# Fitting a nanobody to a Shewanella phage integrase

The site on this phage integrase from Shewanella poses a problem of mixed chemistry. A helix displays leucine, tyrosine and alanine side chains that a binder could bury, but around them lie hydroxyl groups, an exposed loop and charges of both signs. A nanobody has to cover the greasy part without leaving the polar groups short of partners.

The target sequence, which may be one domain of the protein: MFYVYGVSMTLARKVAKKKCSTHDGVHPNRRLLTPEEYQAKLDEMTAERYKKMKPQRLSHSLSTPSLCSQYIALANTQEAHRDLHVRYRKSTGKTNPKTRKEIFSWVVYTGGLAA

The starting nanobody: QVQLVESGGGLVQAGGSLRLSCAASGYTSSIKIMGWFRQAPGKEREGVAAMFRRNGPTLYADSVKGRFTISRDKGKNTVYLQMDSLKPEDTATYYCAASSDAFFAPGDAQWGQGTQVTVSS

In silico complex, binder last:
Amino acid sequence: MFYVYGVSMTLARKVAKKKCSTHDGVHPNRRLLTPEEYQAKLDEMTAERYKKMKPQRLSHSLSTPSLCSQYIALANTQEAHRDLHVRYRKSTGKTNPKTRKEIFSWVVYTGGLAA
Amino acid sequence: QVQLVESGGGLVQAGGSLRLSCAASGYTSSIKIMGWFRQAPGKEREGVAAMFRRNGPTLYADSVKGRFTISRDKGKNTVYLQMDSLKPEDTATYYCAASSDAFFAPGDAQWGQGTQVTVSS
Repeated sequence: MFYVYGVSMTLARKVAKKKCSTHDGVHPNRRLLTPEEYQAKLDEMTAERYKKMKPQRLSHSLSTPSLCSQYIALANTQEAHRDLHVRYRKSTGKTNPKTRKEIFSWVVYTGGLAA
Repeated sequence: QVQLVESGGGLVQAGGSLRLSCAASGYTSSIKIMGWFRQAPGKEREGVAAMFRRNGPTLYADSVKGRFTISRDKGKNTVYLQMDSLKPEDTATYYCAASSDAFFAPGDAQWGQGTQVTVSS
């Protein structure tokens, strides 16, 4: 199974919004921000997060690298993204002797992404 | 938040057709992508088809390409999945999904209740 990793503007905004206060100042002198002030603050925090966030898993599991490539191409027509790439788990050829389960490692897919 | 309601599932013979529908309501202006996932017992939920809101580009899983078609109504809040040339391996619960990102991110995607599709040989 394959997965798209990266940073999206939507993800950055979601993270920034969790930390974006609706008020300015500290107790007891807090005031409620106007919608314009709040939006400006949120936009600034979003841009900073977008620039600095490490790539994260953006997608559910996908069956092929080709499907990942198609998602990436079309996602970029919808909003800004950064550091888009594909990862998968690859068998090491080894088995855990206790569980008898195959051992996998995470690998960045480099096999060429056809449009 | 968005609410999704699927319909159109059922029992059908191999080679047959079904059409699924999914209507979105609530805060639908935030939706960037809608699509269909499926899950068979004991398997992970997998993407089947998707349609992006802006300009309507579509994606399909390789296993359904050429057999399934995603479309939408003029309002863009109802999507359809036309399923032709059905095979027993298409048997699953089909879920409608909508997301405010382009990838159905696990923490953002909203899901319908699911509709059963059973394809007999």

The structures and binding effects described here all come from prediction, so they are plausible estimates and not measurements. Residues are numbered sequentially along each chain, without an antibody numbering scheme.

At the start, the nanobody's CDR2 lies against the target helix running from Leu67 to Gln78. CDR3 reaches between that helix, the target loop around Leu58 and the region around target Thr10, while framework residues meet target His60. Each variant is made from the best design so far, the template, and is compared with it.

## CDR3 beside the target's Lys14

With Ser100Asp in CDR3, predicted affinity increases. The serine only grazes target Thr10, whereas the aspartate forms a salt bridge with target Lys14. That lysine gives up a hydrogen bond to the backbone of binder Gly107, plausibly a good trade for a charged partner. Binder Lys32 also gains a hydrogen bond to target Thr10, and binder Ile33 settles against target Tyr71. Asp100 is carried forward in the new template.

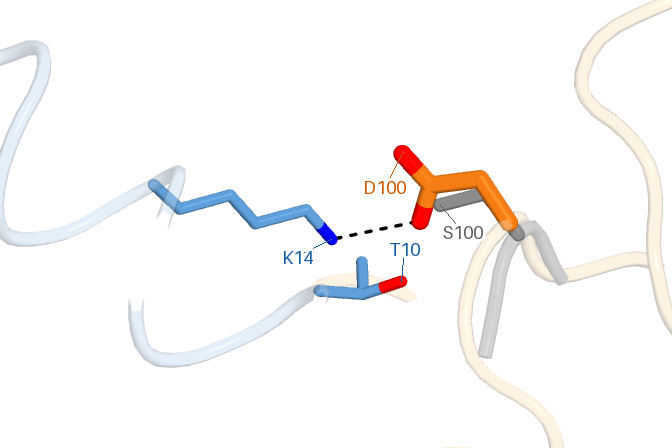
Ser100Asp beside target Thr10 and Lys14, with the old side chain in gray, the new one in orange and target residues in blue. Dashes in these pictures mark polar contacts in a single prediction; the text follows the consensus of the predictions, so the two can differ.

## Along the face of the helix

A variant combining Arg54Glu in CDR2 with Phe104Asn in CDR3 ranks far lower. In the template, Arg54 hydrogen-bonds to target Thr77 and Gln78 at the end of the helix, and the backbone of Phe104 bonds to target Tyr71. The variant cannot be placed reliably on the target. Either the charge reversal or the loss of the ring could be responsible.

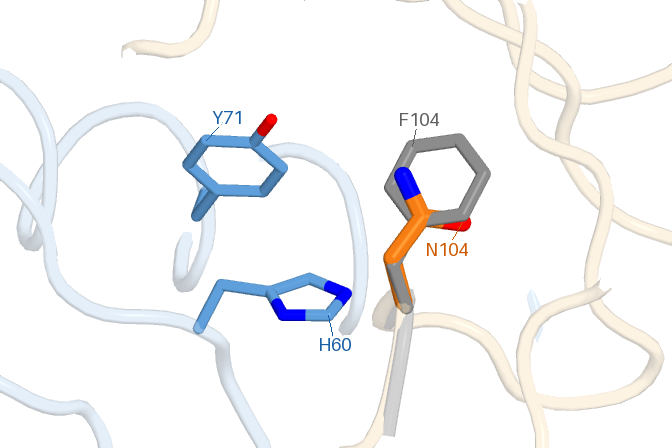
Phe104Asn, shown with target His60 and Tyr71.

Making Phe52Ser and Leu59Tyr together in CDR2 sharply decreases predicted affinity, and again no trustworthy binding mode emerges. These residues cover the helix between them, Phe52 over target Tyr71, Leu74, Ala75 and Gln78, and Leu59 over target Leu67, Gln70, Tyr71 and Leu74. Serine removes nonpolar surface and tyrosine may crowd what remains, but their effects cannot be separated.

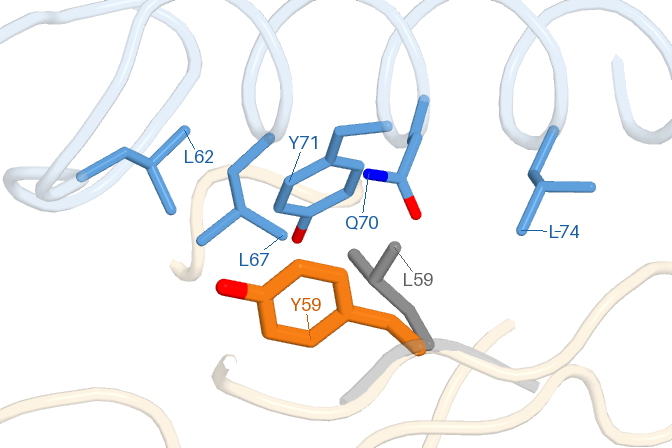
Leu59Tyr laid onto the earlier design's pose, with target Leu62, Leu67, Gln70, Tyr71 and Leu74.

The binder change Leu59Val leaves the ranking about the same. The shorter side chain still touches target Leu67, Gln70 and Tyr71 but no longer reaches Leu74, and binder Phe52 loses part of its hold on the helix. New hydrogen bonds, from the backbone of binder Tyr60 to target Gln70 and from binder Asp62 to target Ser66, may compensate. The template keeps its leucine.

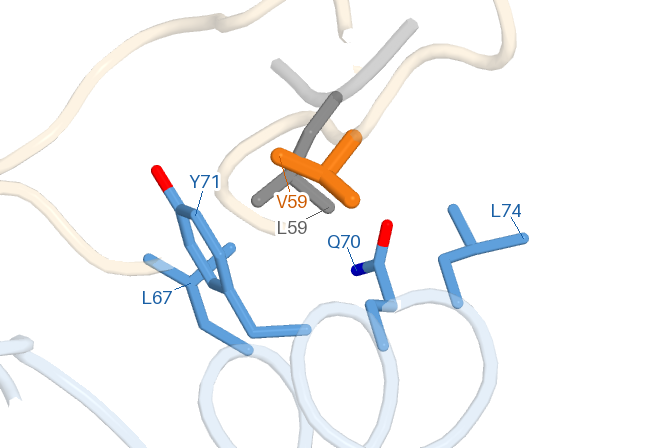
Leu59Val against target Leu67, Gln70, Tyr71 and Leu74.

## The middle of CDR3

Ala102Lys ranks much worse. The binder's alanine sits against target Ala75 and Gln78, with its backbone hydrogen-bonded to Glu79. The lysine makes a salt bridge with that glutamate, but binder Lys32 loses its contacts with target Thr10 and Glu79, and binder Ile33 leaves target Tyr71. A long side chain here probably disturbs the fit of neighboring CDR1 by more than an ion pair can repay.

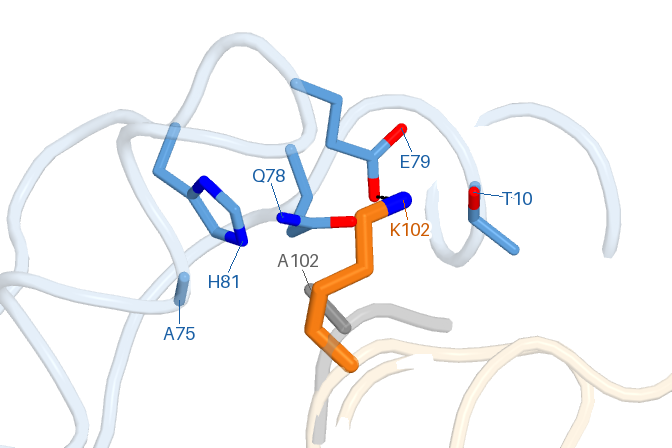
Ala102Lys among target Thr10, Ala75, Gln78, Glu79 and His81.

Predicted affinity decreases steeply with Phe103Ser. The binder's ring occupies a largely hydrophobic pocket lined by target Val4, Leu58, Tyr71, Ala75, His81 and Leu84. A small hydroxyl side chain cannot fill that space, and the nanobody shifts to a different pose, with the serine beside target Ser21 and Thr22. This suggests that Phe103 anchors the original arrangement.

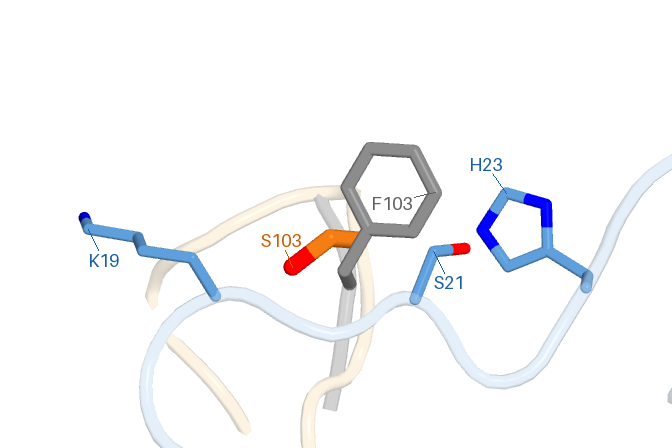
Phe103Ser with the old binder laid onto the new pose, near target Lys19, Ser21 and His23.

## The edge of CDR2

The CDR2 change Thr58Met ranks lower. Both threonine and methionine merely brush target Leu74, so the added hydrophobic length finds nothing new to bury. Binder Phe103 exchanges its contact with target Leu84 for one with Ser59, but the contacts offer no clear explanation for the decline.

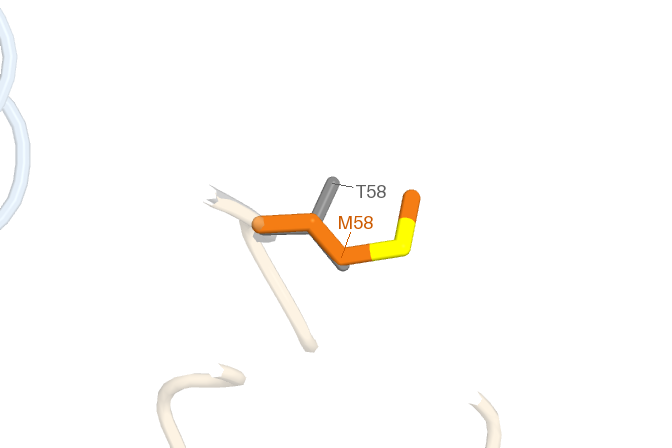
Thr58Met, with no target residue near enough to be drawn.

## CDR3 beside the target's Tyr71

Phe104Asp brings a large decrease in predicted affinity, and the model finds no dependable placement for the nanobody. The template's hydrogen bond to target Tyr71 uses the backbone of this residue, which aspartate could also supply. The ring may therefore matter for shaping CDR3, or a carboxylate may be poorly tolerated here. Either reading is compatible with the earlier variant containing Phe104Asn.

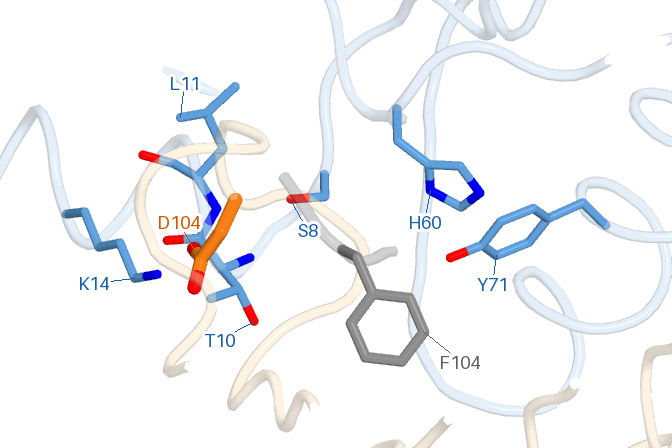
Phe104Asp laid onto the earlier design's pose, with target Ser8, Thr10, Leu11, Lys14, His60 and Tyr71.

## Around the helix from Leu67 to Glu79

With Pro57Arg in CDR2, the design ranks worse. Arginine rests on target Leu74 as proline does, and binder Asn55 gains a hydrogen bond to target Thr77. However, the backbone bonds from binder Arg54 to target Gln78 and from binder Ala102 to target Glu79 disappear. Proline's rigidity may help hold CDR2 in register with the helix.

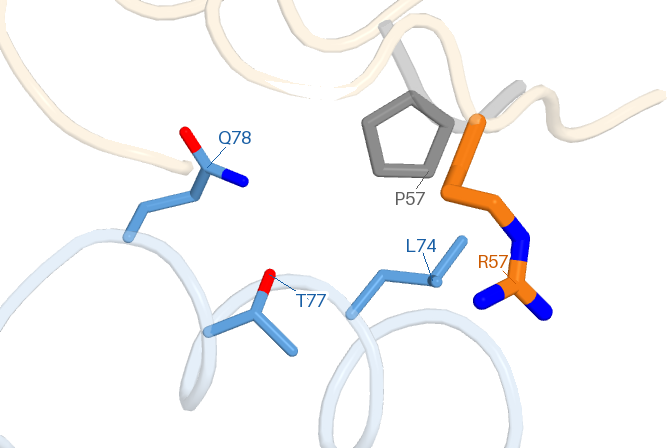
Pro57Arg beside target Leu74, Thr77 and Gln78.

Predicted affinity decreases with Ala102Leu in CDR3. Leucine touches target Ala75, Gln78 and Glu79 but loses the alanine's backbone bond to Glu79. Although binder Lys32 now forms a salt bridge with that glutamate, binder Phe52 slips from target Tyr71 and binder Leu59 from target Leu67. Since both a charged and a nonpolar replacement do worse than alanine, size is the likely difficulty.

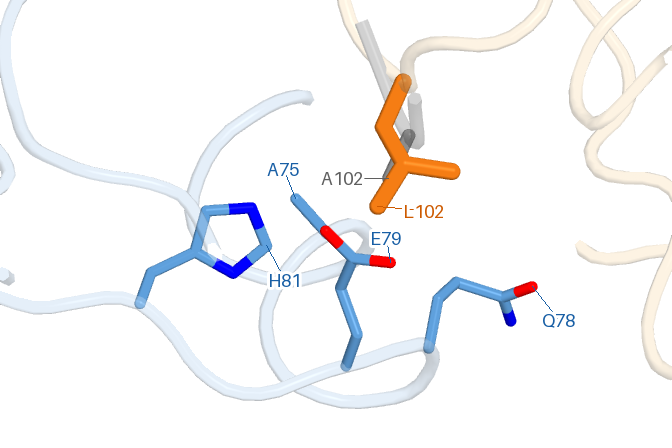
Ala102Leu among target Ala75, Gln78, Glu79 and His81.

Leu59Ile in CDR2 ranks roughly level with the template and is not kept. Isoleucine retains target Gln70, Tyr71 and Leu74 but lets go of Leu67. As with valine, the backbone of binder Tyr60 gains a bond to target Gln70 while binder Phe52 loses target Tyr71 and Ala75. Branching close to the backbone seems to redistribute the contacts without improving them.

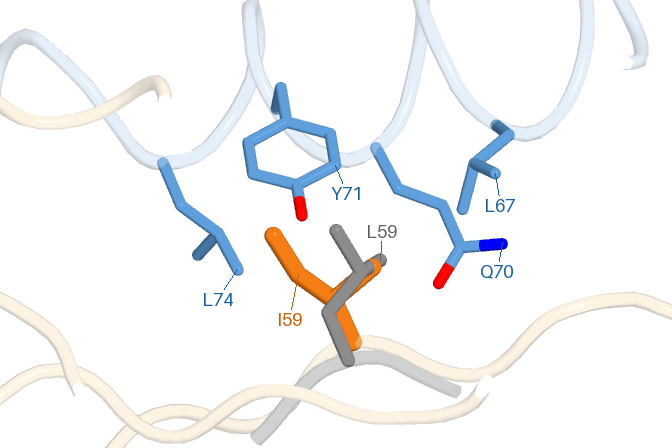
Leu59Ile against target Leu67, Gln70, Tyr71 and Leu74.

## CDR3 from Ser8 to the hydrophobic pocket

The CDR3 change Asp101Asn ranks higher. The aspartate hydrogen-bonds to target Ser8 and lies against Thr10, but its negative charge is close to target Glu79. Asparagine has nearly the same shape and keeps both contacts, so relief of that repulsion is the likely benefit. Binder Phe104 also gains a main-chain hydrogen bond with target His60. The template now carries Asp100 and Asn101, neighbors that face quite different charges.

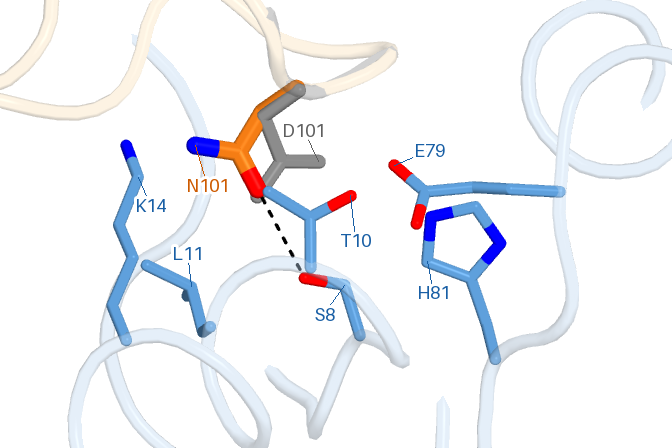
Asp101Asn with target Ser8, Thr10, Leu11, Lys14, Glu79 and His81.

When Phe52Leu and Phe103Leu are combined in the binder, predicted affinity decreases. Leu52 keeps target Leu74 and Gln78 but loses Tyr71 and Ala75. Leu103 stays in the pocket without reaching target His81 or Leu84. Both positions remain hydrophobic, so the loss of aromatic size and shape is a reasonable explanation, though neither change can be singled out.

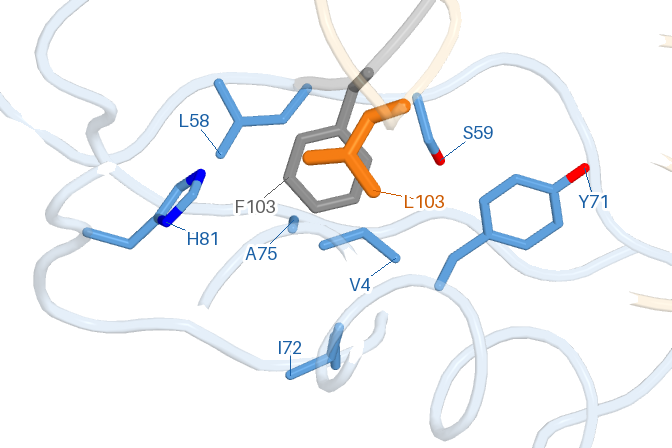
Phe103Leu among target Val4, Leu58, Ser59, Tyr71, Ile72, Ala75 and His81.

Asn101His in CDR3 makes no appreciable difference to the ranking. Histidine gives up the hydrogen bond to target Ser8, makes one to Lys14, and touches Leu11 as well as Thr10. This fits the idea that the position accepts more than one polar side chain, provided it brings no negative charge toward target Glu79. Asparagine stays.

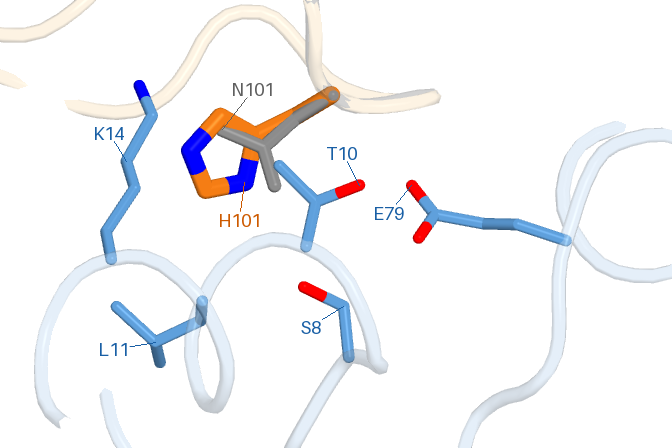
Asn101His near target Ser8, Thr10, Leu11, Lys14 and Glu79.

## The two flanks of the pocket

Leu59Val in CDR2, now made on the template containing Asn101, ranks lower. This time valine holds only target Gln70 and Tyr71, losing both Leu67 and Leu74, and binder Phe52 again loses target Tyr71 and Ala75. The backbone bond from binder Tyr60 to target Gln70 returns but is apparently insufficient. A change that is neutral in one background can carry a cost in a very similar one.

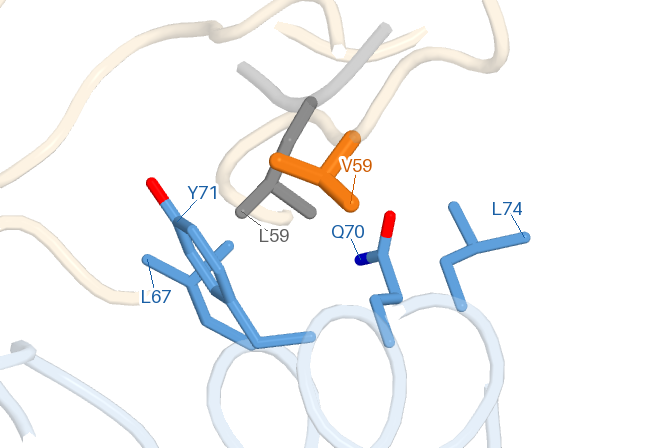
Leu59Val in the Asn101 background, with target Leu67, Gln70, Tyr71 and Leu74.

The binder pair Leu59Met and Asn101Trp ranks far worse. Methionine keeps most of the leucine's helix contacts but loses target Gln70. Tryptophan spreads over target Ser8, Thr10, Leu11 and Leu58 at the cost of the hydrogen bond to Ser8. Meanwhile binder Lys32 loses target Thr10 and Glu79, and binder Phe103 loses target Leu84. Crowding by the indole is plausible, but methionine may share the blame.

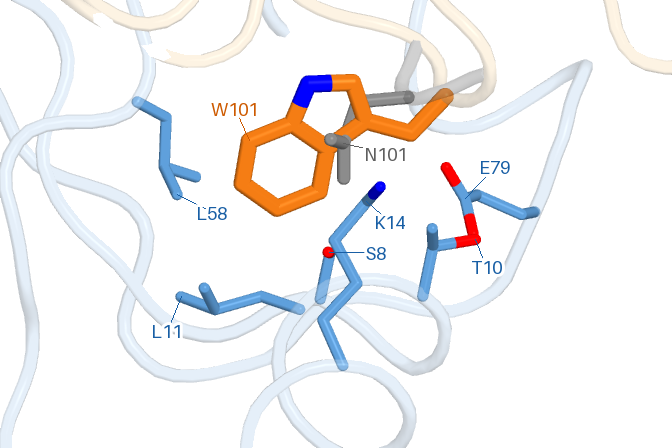
Asn101Trp with target Ser8, Thr10, Leu11, Lys14, Leu58 and Glu79.

## CDR2 and CDR1 near the target's Gln78

Arg54Gly in CDR2 greatly decreases predicted affinity. The arginine's backbone hydrogen-bonds to target Gln78, whereas glycine makes no lasting contact with the target. Binder Lys32 and Ile33 lose their contacts too. Glycine removes the side chain and frees the backbone, so it may unsettle the loop and its neighbors. Arg54 is also replaced in the variant containing Arg54Glu, although its contribution there remains uncertain.

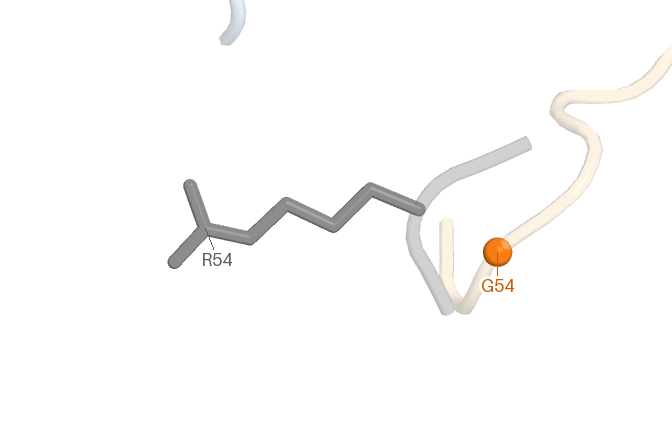
Arg54Gly with the old binder laid onto the new pose and no target residue near enough to be drawn.

Ile33Phe in CDR1 ranks much lower. Isoleucine fits against target Tyr71, but the phenylalanine lies on Leu74 and Gln78 in a shifted pose. Binder Phe52 loses target Tyr71, and binder Lys32 loses target Thr10 and Glu79. The ring is probably too large for the space beside the tyrosine.

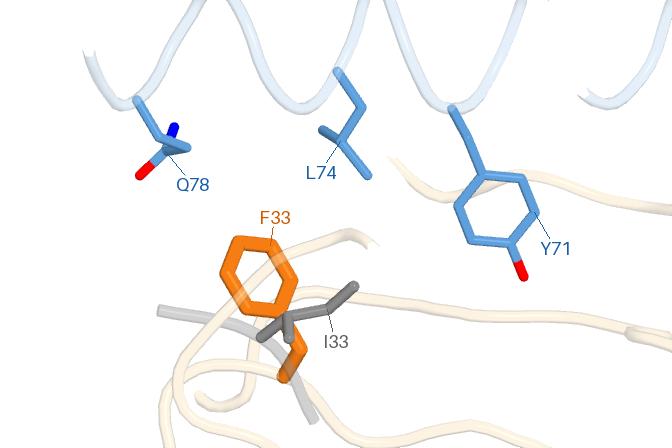
Ile33Phe with target Tyr71, Leu74 and Gln78.

## CDR3 along the target's Leu58 loop

With Ala105Arg and Ala109Val in CDR3, predicted affinity increases. Ala105 already touches target Leu58 and shares a main-chain hydrogen bond with it. Arginine keeps both interactions, extends to target Leu11 and hydrogen-bonds to the backbone of target Arg57, a good use for a long aliphatic stem with a polar tip. Binder Phe103 also gains target Ile72, and binder Pro106 gains target Ser59. Position 109 makes no persistent target contact as either alanine or valine. Arg105 is thus the more evident explanation, but no variant separates the two, and both are carried forward.

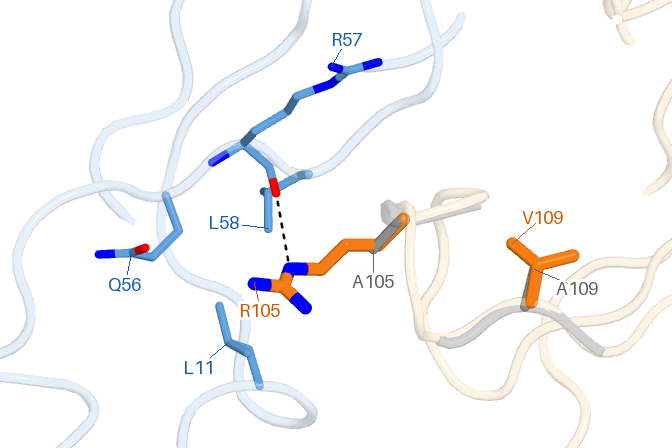
Ala105Arg and Ala109Val, shown with target Leu11, Gln56, Arg57 and Leu58.

## The assembled interface

The best design overall carries Ser100Asp, Asp101Asn, Ala105Arg and Ala109Val, all in CDR3. It ranks far better than the starting nanobody, and its interface is predicted with confidence.

Its sequence: QVQLVESGGGLVQAGGSLRLSCAASGYTSSIKIMGWFRQAPGKEREGVAAMFRRNGPTLYADSVKGRFTISRDKGKNTVYLQMDSLKPEDTATYYCAASDNAFFRPGDVQWGQGTQVTVSS

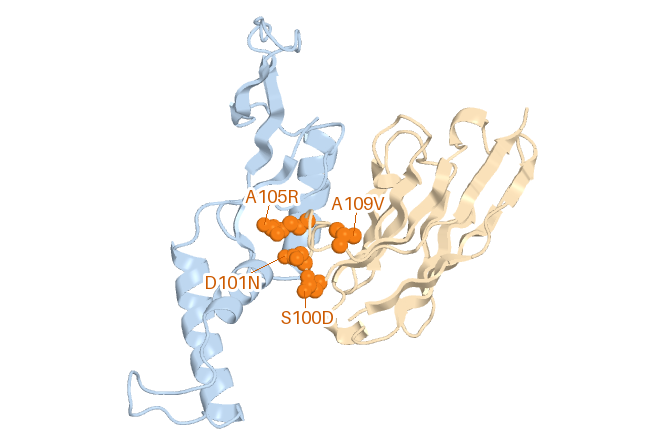
The whole final complex, with the target in pale blue, the binder in pale orange and the side chains that differ from the start as orange spheres.

## What this target wants from a binder

The predictions favor a closely fitted hydrophobic center. Binder Phe103 fills the pocket bounded by target Val4, Leu58, Tyr71, Ala75, His81 and Leu84, with binder Phe104 beside it at target His60 and Tyr71. The helix face is best covered by a compact Ile33, a rigid Pro57, leucine or possibly isoleucine at 59, and Phe52, whose importance is inferred only from paired changes. Binder Arg54 is worth keeping at the helix end, and position 102 is best left as small as alanine.

Around that center, the predictions favor polar groups matched to their immediate surroundings. That means a carboxylate at binder position 100 for target Lys14, and a neutral polar residue at 101, near target Ser8 and Glu79. Arginine probably suits position 105, where it can reach target Leu11 and the backbone of Arg57.

The changes to avoid in the binder are negative charge at 101 or 104, extra bulk at 33 or 102, methionine at 58, and small or polar replacements for the aromatic residues. A new salt bridge or a larger side chain is expected to help only if the surrounding fit survives, and the loss of binder Lys32's contacts with target Thr10 and Glu79 is a recurring sign that it has not.